User: The target is a DUF985 domain-containing protein: MNKSYFNPLAPMDKEDLIRTLELAPHVEGGYFRQTKKASDTINLAGKGRALYTSIYFLLEETNPSHFHRLTADEIWYFHAGSPLTVHMITADGHYEAVTLGLDISKGQQLHYCVPKGTIWGSTVDKDYALVSCLVAPGFEFEDFELFERADLLATYPEHKEMIEHLTRY

The starting minibinder is: MEVNLEKFSEENQEVIREVLSYIEKGDLKSAFEAAMVYFDAPDNPDAKKLKDTLAELLDEFMASLR

The predicted pose of the binder on its target:
Amino acid sequence: MNKSYFNPLAPMDKEDLIRTLELAPHVEGGYFRQTKKASDTINLAGKGRALYTSIYFLLEETNPSHFHRLTADEIWYFHAGSPLTVHMITADGHYEAVTLGLDISKGQQLHYCVPKGTIWGSTVDKDYALVSCLVAPGFEFEDFELFERADLLATYPEHKEMIEHLTRY
Amino acid sequence: MEVNLEKFSEENQEVIREVLSYIEKGDLKSAFEAAMVYFDAPDNPDAKKLKDTLAELLDEFMASLR
């Protein structure tokens, strides 16, 4: 048996990815690990923020990114797995969606920037998706708003099905 | 939800109790905020054990909300 033999293109099991990348649960959904927090900072309204932060983020068919909002732009970069759909309620209350993935011929995007102030979440078609996320200025938990179902339904009753899908309670 | 606290230092037991307290209140955001500072655990067995325990507690909490 050749001990150097291996299959570098074989798909990784999602549990192996979580363990190998040292991912932990995220309140939004899925599993993450911060990969970088910039050493340089910027002052925003008297608060210091890193210039950017980045994470690995793994989402699952049964563990989506639930509806949330940030006060900073967030860019998602698709790496592996099943296509992932970003679901957005825009500032004027309309629903928009973008699919991340590697099949550019089907209109899948390799990365996408969700503008600050957007209410959004994401779903994975099957199994898992692995992305990187960059937030600029850098993420702090105080900038993060996670939505409860009743609050979103009161404001956006026309989006009931998606809200019920992307909120926990 | 139960955790075997006797295998942790007194300091780590206090962290686990704080997270459990938020879980009992149903306060998902506070439970995560209290735990997430430990997810970048240094490469030593005690810190890894705490991180793994907190992650398991949060996974179980999220599963109970489904």

How does it sit?

Advisor: Its second and third helices face the target. The second covers the target's A24 to V27 stretch, F32 and F141, while the third reaches E22, P25, Y31, R168 and Y169. All structures and outcomes here are model predictions, untested by experiment.

User: The starting design is our template. What does M36D/F39L do to the binder?

Advisor: In its second helix, M36 touches target F141, and F39 covers target A24, P25 and F32. The pair is predicted to be severely damaging. No reliable pose emerges, perhaps because a nonpolar patch gains a charge and loses an aromatic partner.

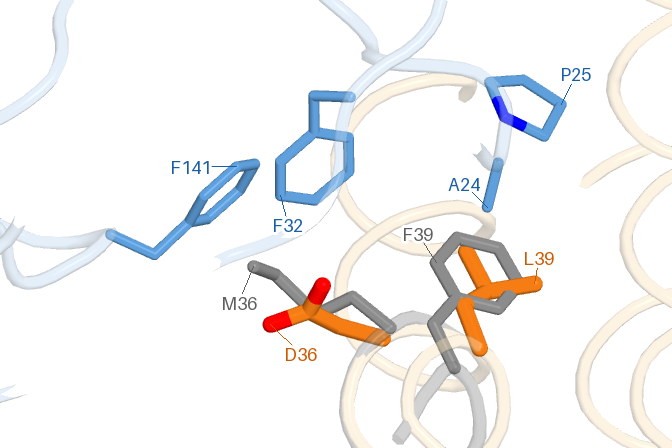
M36D/F39L is overlaid on the template pose near target A24, P25, F32 and F141, with old side chains gray, new ones orange and target residues blue. Each close-up shows one of several predicted models, with close polar atoms joined by dashes; the description keeps to bonds found in a majority of the models.

User: What about L28K/D59E?

Advisor: L28, in the second helix, rests against target V27 and R168, while D59, in the third, hydrogen-bonds to target Y31. The variant is less likely to bind, by the model. Its placement is uncertain, though lysine might repel that arginine.

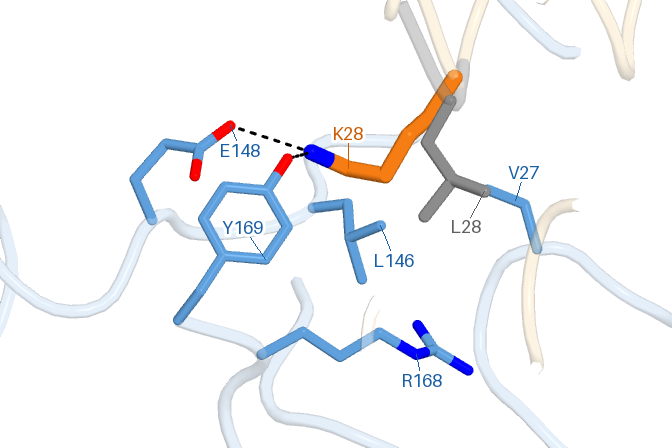
L28K is shown with target V27, E148 and R168.

User: And L28Y/K51Y?

Advisor: Besides L28's contacts, this affects a hydrogen bond from third-helix K51 to the backbone of target E22. The prediction is strongly deleterious. Neither tyrosine is placed reliably; added bulk or the lost lysine could be responsible.

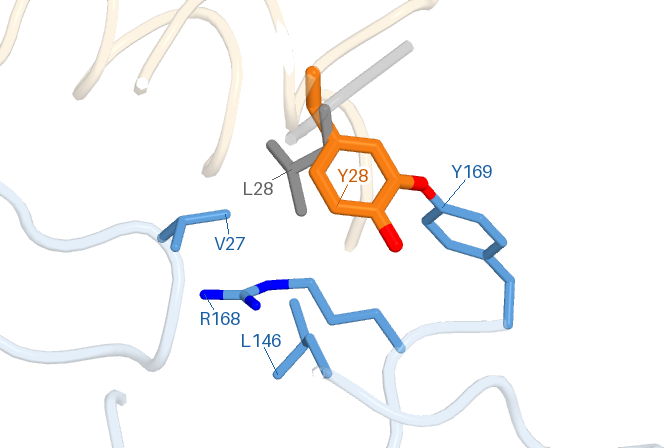
L28Y appears near target V27, L146 and R168.

User: How does L28D/D59E fare?

Advisor: This again alters the binder's contacts with target V27, R168 and Y31, and is predicted to be damaging. Aspartate could in principle pair with arginine, but no dependable pose supports that.

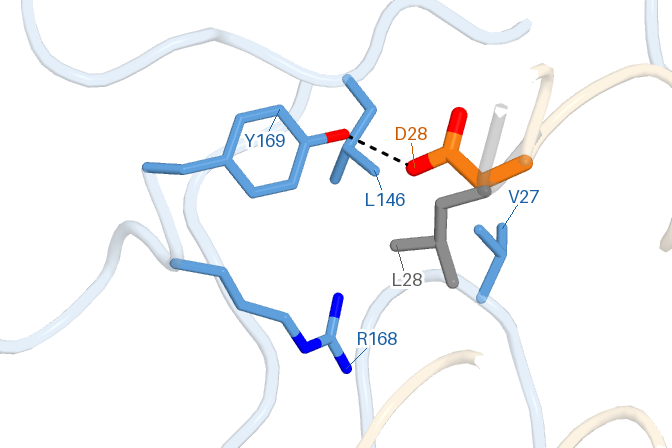
L28D is drawn beside target V27, R168 and Y169.

User: What happens with K51R/A55E?

Advisor: K51 bonds to target E22, and A55, a turn further along, lies against target P25. By the model, binding becomes less likely. The arrangement is unresolved, but glutamate may be too large or polar for alanine's spot.

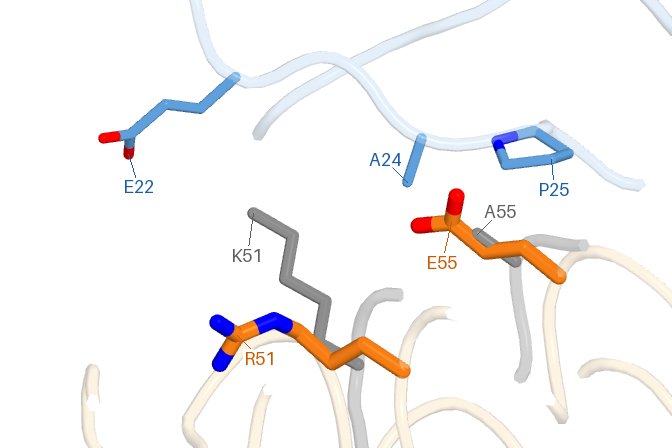
K51R/A55E is shown with target E22, A24 and P25.

User: And A55E/R66H?

Advisor: A55 meets target P25, while the binder's terminal R66 only grazes target T62. These replacements are predicted to be highly deleterious. No convincing pose forms. Two losses with A55E cast suspicion on it without isolating it.

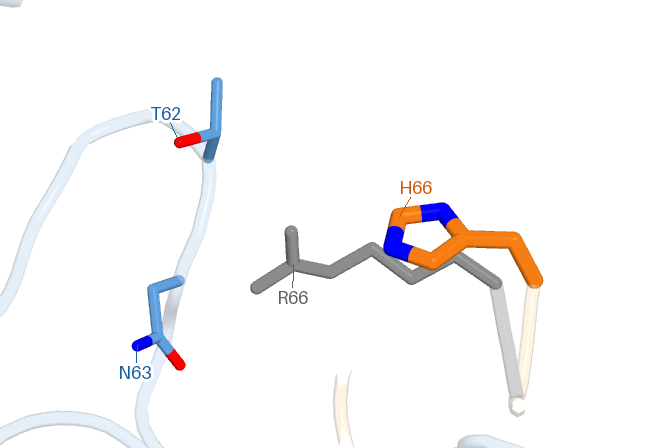
R66H is overlaid on the template pose near target T62 and N63.

User: What does K29L/F32L do?

Advisor: In the second helix, K29 touches target F141 and hydrogen-bonds to the backbone of target F144. The binder's F32 covers target P25, H26 and V27. The variant is far less likely to bind, by the model. It has no settled position, possibly because leucines supply neither that bond nor a broad ring.

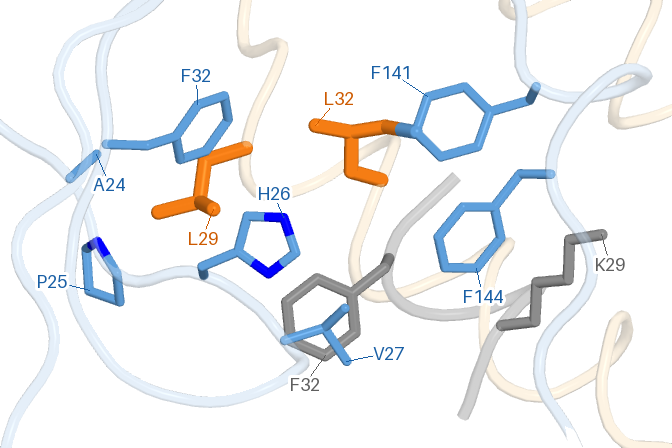
K29L/F32L appears with target P25, V27, F141 and F144.

User: How about L28F/D59I?

Advisor: L28 adjoins target V27 and R168, and D59 bonds to target Y31. The predicted effect is very damaging. The pose is unreliable; isoleucine cannot keep the hydrogen bond, and phenylalanine may crowd its neighbors.

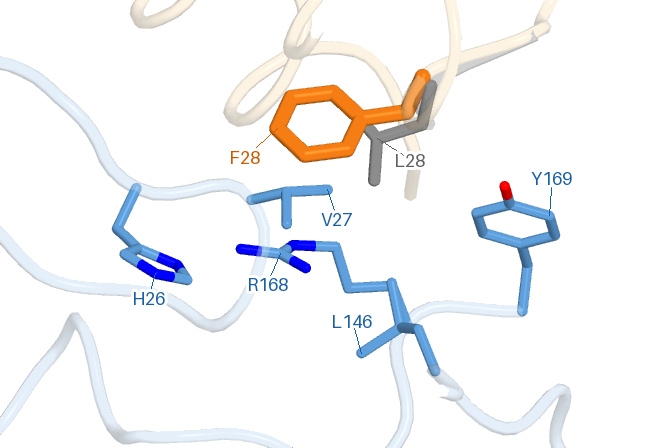
L28F is overlaid on the template pose near target V27 and R168.

User: And K29I/F32L?

Advisor: These binder positions face target F141, F144 and P25 to V27. The combination is predicted to be strongly deleterious. Again no clear pose emerges, and losing the lysine cannot be separated from losing the ring.

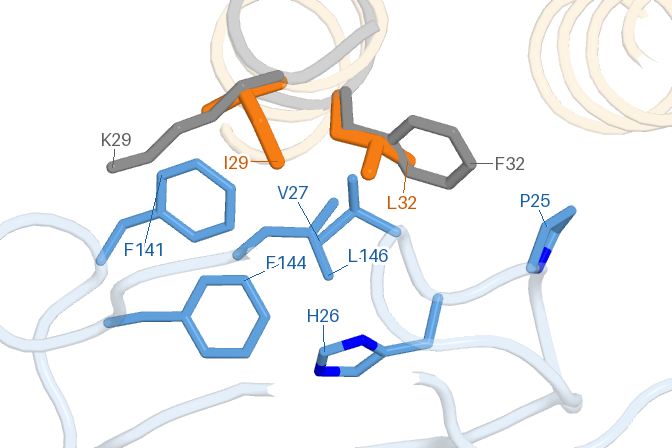
K29I/F32L is overlaid on the template pose near target P25, V27 and F141.

User: What does the round with L28D/F32Y show?

Advisor: Both original residues touch target V27, from successive helical turns. The model makes binding much less likely. Without a trustworthy pose, it is unclear whether the charge, the hydroxyl or their combination matters.

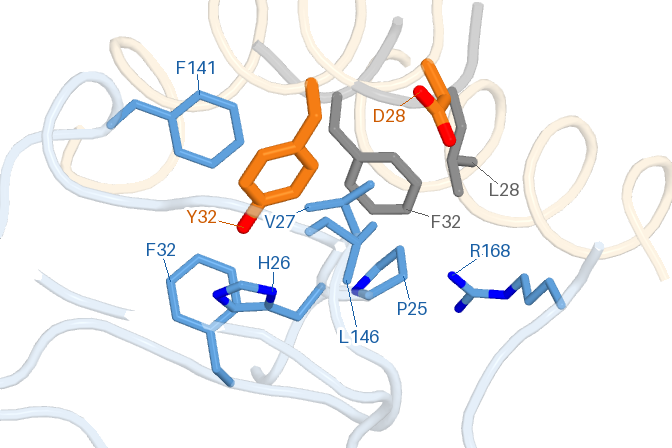
L28D/F32Y is drawn with target P25, V27, F141 and R168.

User: What about I23V/F32Y?

Advisor: I23, in the first helix, has no lasting target contact, while the binder's F32 covers target P25 to V27. This pair is predicted to be severely damaging. No firm pose is available to explain it, though valine might loosen the binder's own packing.

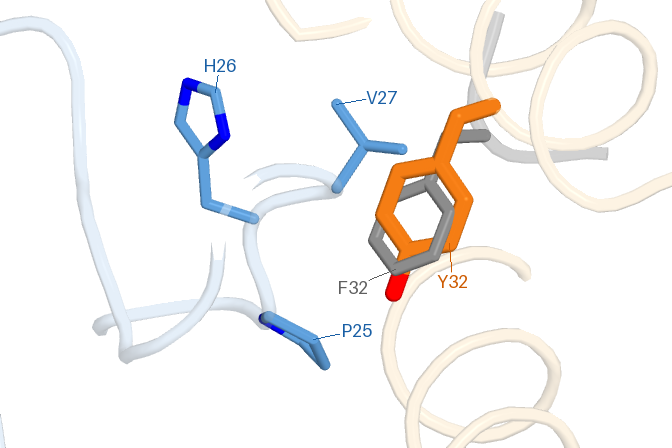
F32Y appears beside target P25, H26 and V27.

User: And F32Y/D59E?

Advisor: The binder's F32 lies over target P25 to V27, and D59 bonds to target Y31. Together the replacements are predicted to be beneficial, and this becomes the template. Y32 hydrogen-bonds to the backbone of target P25 and touches target H26, V27 and F141. The longer E59 keeps the Y31 bond and also reaches P25. Each appeared in losing pairs, so the gain may need both.

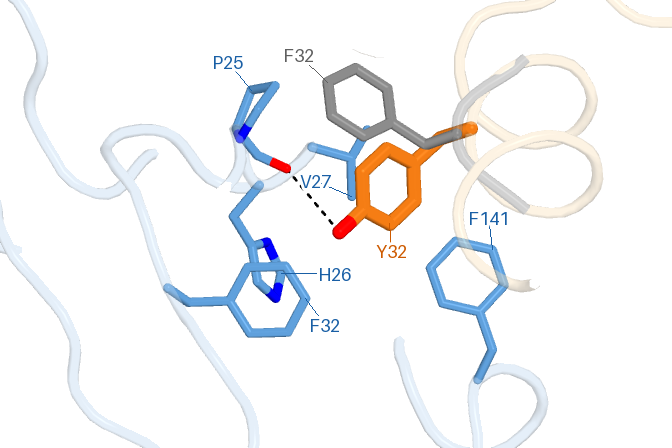
F32Y is shown with target P25, H26, V27 and F141.

User: What does L28D/A31L do on this template?

Advisor: L28 starts out against target V27 and R168, while second-helix A31 makes no consistent target contact. The variant is far more likely to bind, by the model, and becomes the template.

The pose shifts. Binder D28 touches target V27 and F141, and L31 also meets V27. Binder Y32 leaves target H26 and V27 for target F32 and F139, A35 gains target F32, and K29 loses its bond to target F144. Plausibly L31 takes over the nonpolar packing on V27, which could explain why L28D fits here despite its earlier losses.

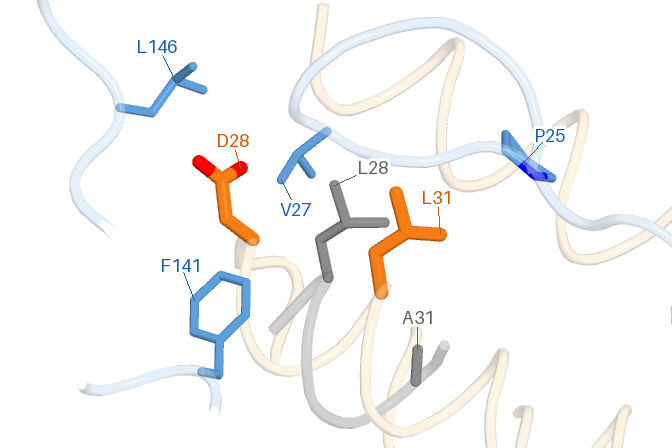
L28D/A31L is shown near target V27 and F141, with the old binder overlaid on the new pose.

User: What about D28Y/Y32F?

Advisor: D28 touches target V27 and F141, and Y32 sits among target F32, F139 and F141. The change is predicted to be highly deleterious. The binder shifts, with Y28 on target V27 and F144 and its F32 back over target P25 to V27. K29 regains its backbone bond, but L31 loses target V27, A35 loses target F32, and Y38 loses target E22. Binder E33 and D43 approach target E140 and E22, respectively, so repulsion may compound the lost packing.

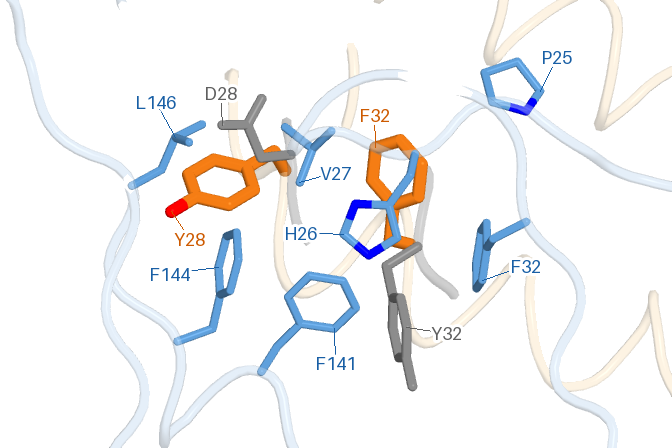
D28Y/Y32F appears with target P25, V27, F141 and F144.

User: And D28A/E59M?

Advisor: D28 meets target V27 and F141, while E59 hydrogen-bonds to target Y31. Binding is much less likely, by the model. No reliable pose remains, perhaps because both carboxylates are gone, including Y31's partner.

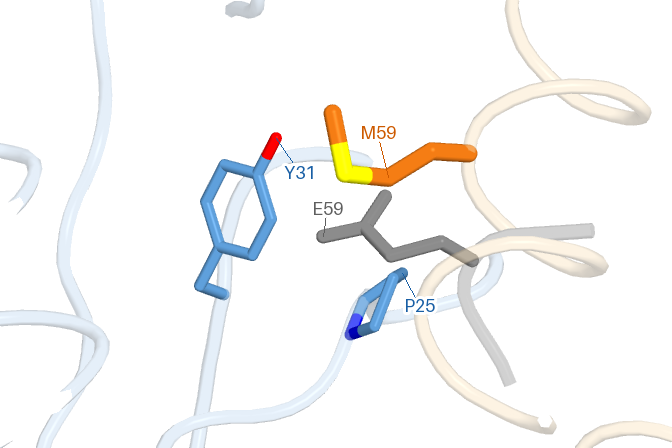
E59M is drawn beside target P25 and Y31.

User: How does E59N/R66K fare?

Advisor: E59 bonds to target Y31, and R66 now lies against target R168 and Y169, despite sharing R168's charge. The pair is predicted to be very damaging. Its placement is uncertain; asparagine may be a weaker hydrogen-bond partner, and lysine keeps the like charge.

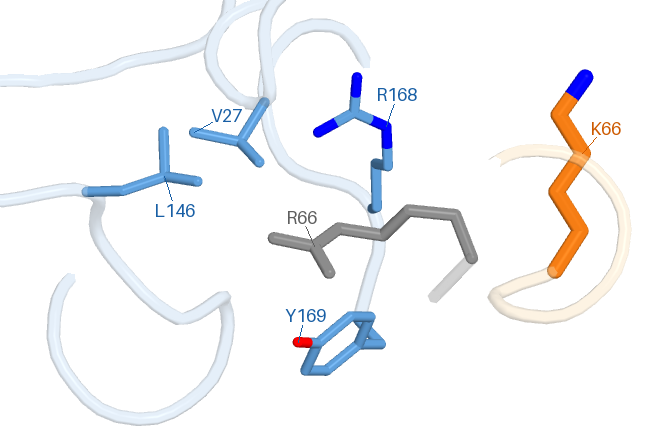
R66K is overlaid on the template pose near target R168 and Y169.

User: What about Y38T/E59T?

Advisor: Second-helix Y38 rests on target E22 and A24, and E59 holds target Y31. These replacements are predicted to be deleterious. T38 keeps no stable contact, T59 merely brushes target P25, and binder M36 loses target F32. Both threonines seem too short to reach the old partners.

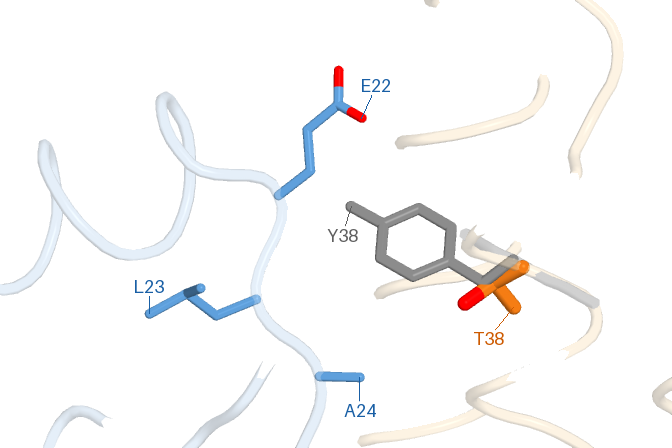
Y38T is shown with target E22, L23 and A24.

User: And K29E/L31F?

Advisor: K29 leans on target F141, and L31 on target V27. The model rates this variant far less likely to bind. No dependable pose emerges. Glutamate might repel the target's E140 and E142, and phenylalanine might crowd V27.

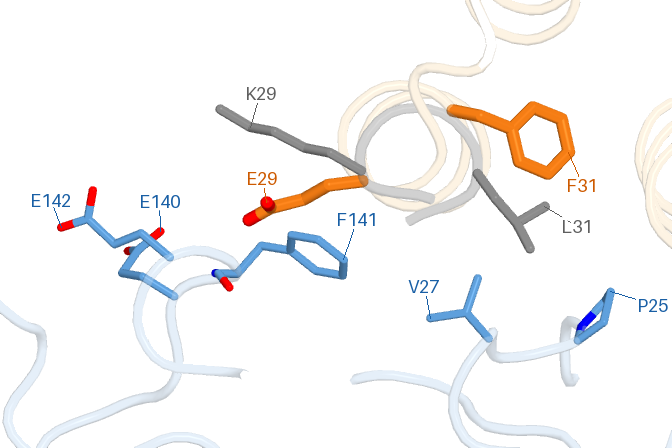
K29E/L31F is overlaid on the template pose near target V27, E140, F141 and E142.

User: Which design is best overall, and what does this target want?

Advisor: The best carries L28D/A31L/F32Y/D59E and is far more likely to bind than the start, by the model, with a confidently predicted interface: MEVNLEKFSEENQEVIREVLSYIEKGDDKSLYEAAMVYFDAPDNPDAKKLKDTLAELLEEFMASLR

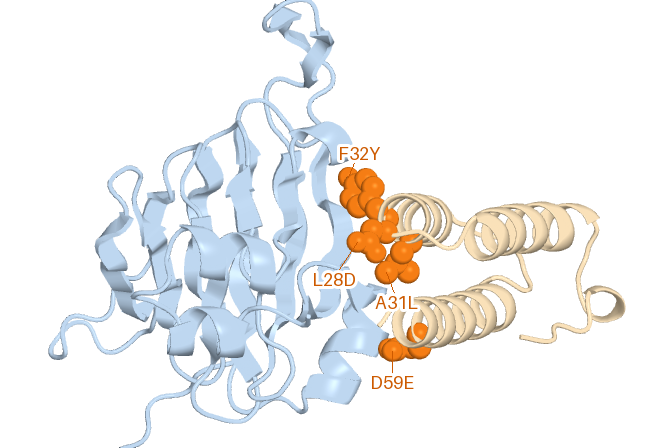
The final complex shows the target in pale blue and the binder in pale orange, with changed side chains as orange spheres.

The predictions favor a largely nonpolar second helix. Binder Y32 sits among target F32, F139 and F141, with A35, M36 and F39 also on target F32. L31 covers target V27, and Y38 and F39 supply rings against target A24. Binder D28 and K29 flank target F141, with aspartate favored only in the design combining L31, Y32 and E59.

In the third helix, they favor glutamate at 59 to hydrogen-bond with target Y31, lysine at 51 for a salt bridge with target E22, and nonpolar L58 and M62 over target P25.

They disfavor rings at binder positions 28 and 31, smaller side chains at 32, 38 and 39, acids at 36 and 55, uncharged residues at 59, and losing K29. Because every round pairs two replacements, these preferences remain inferences about combinations.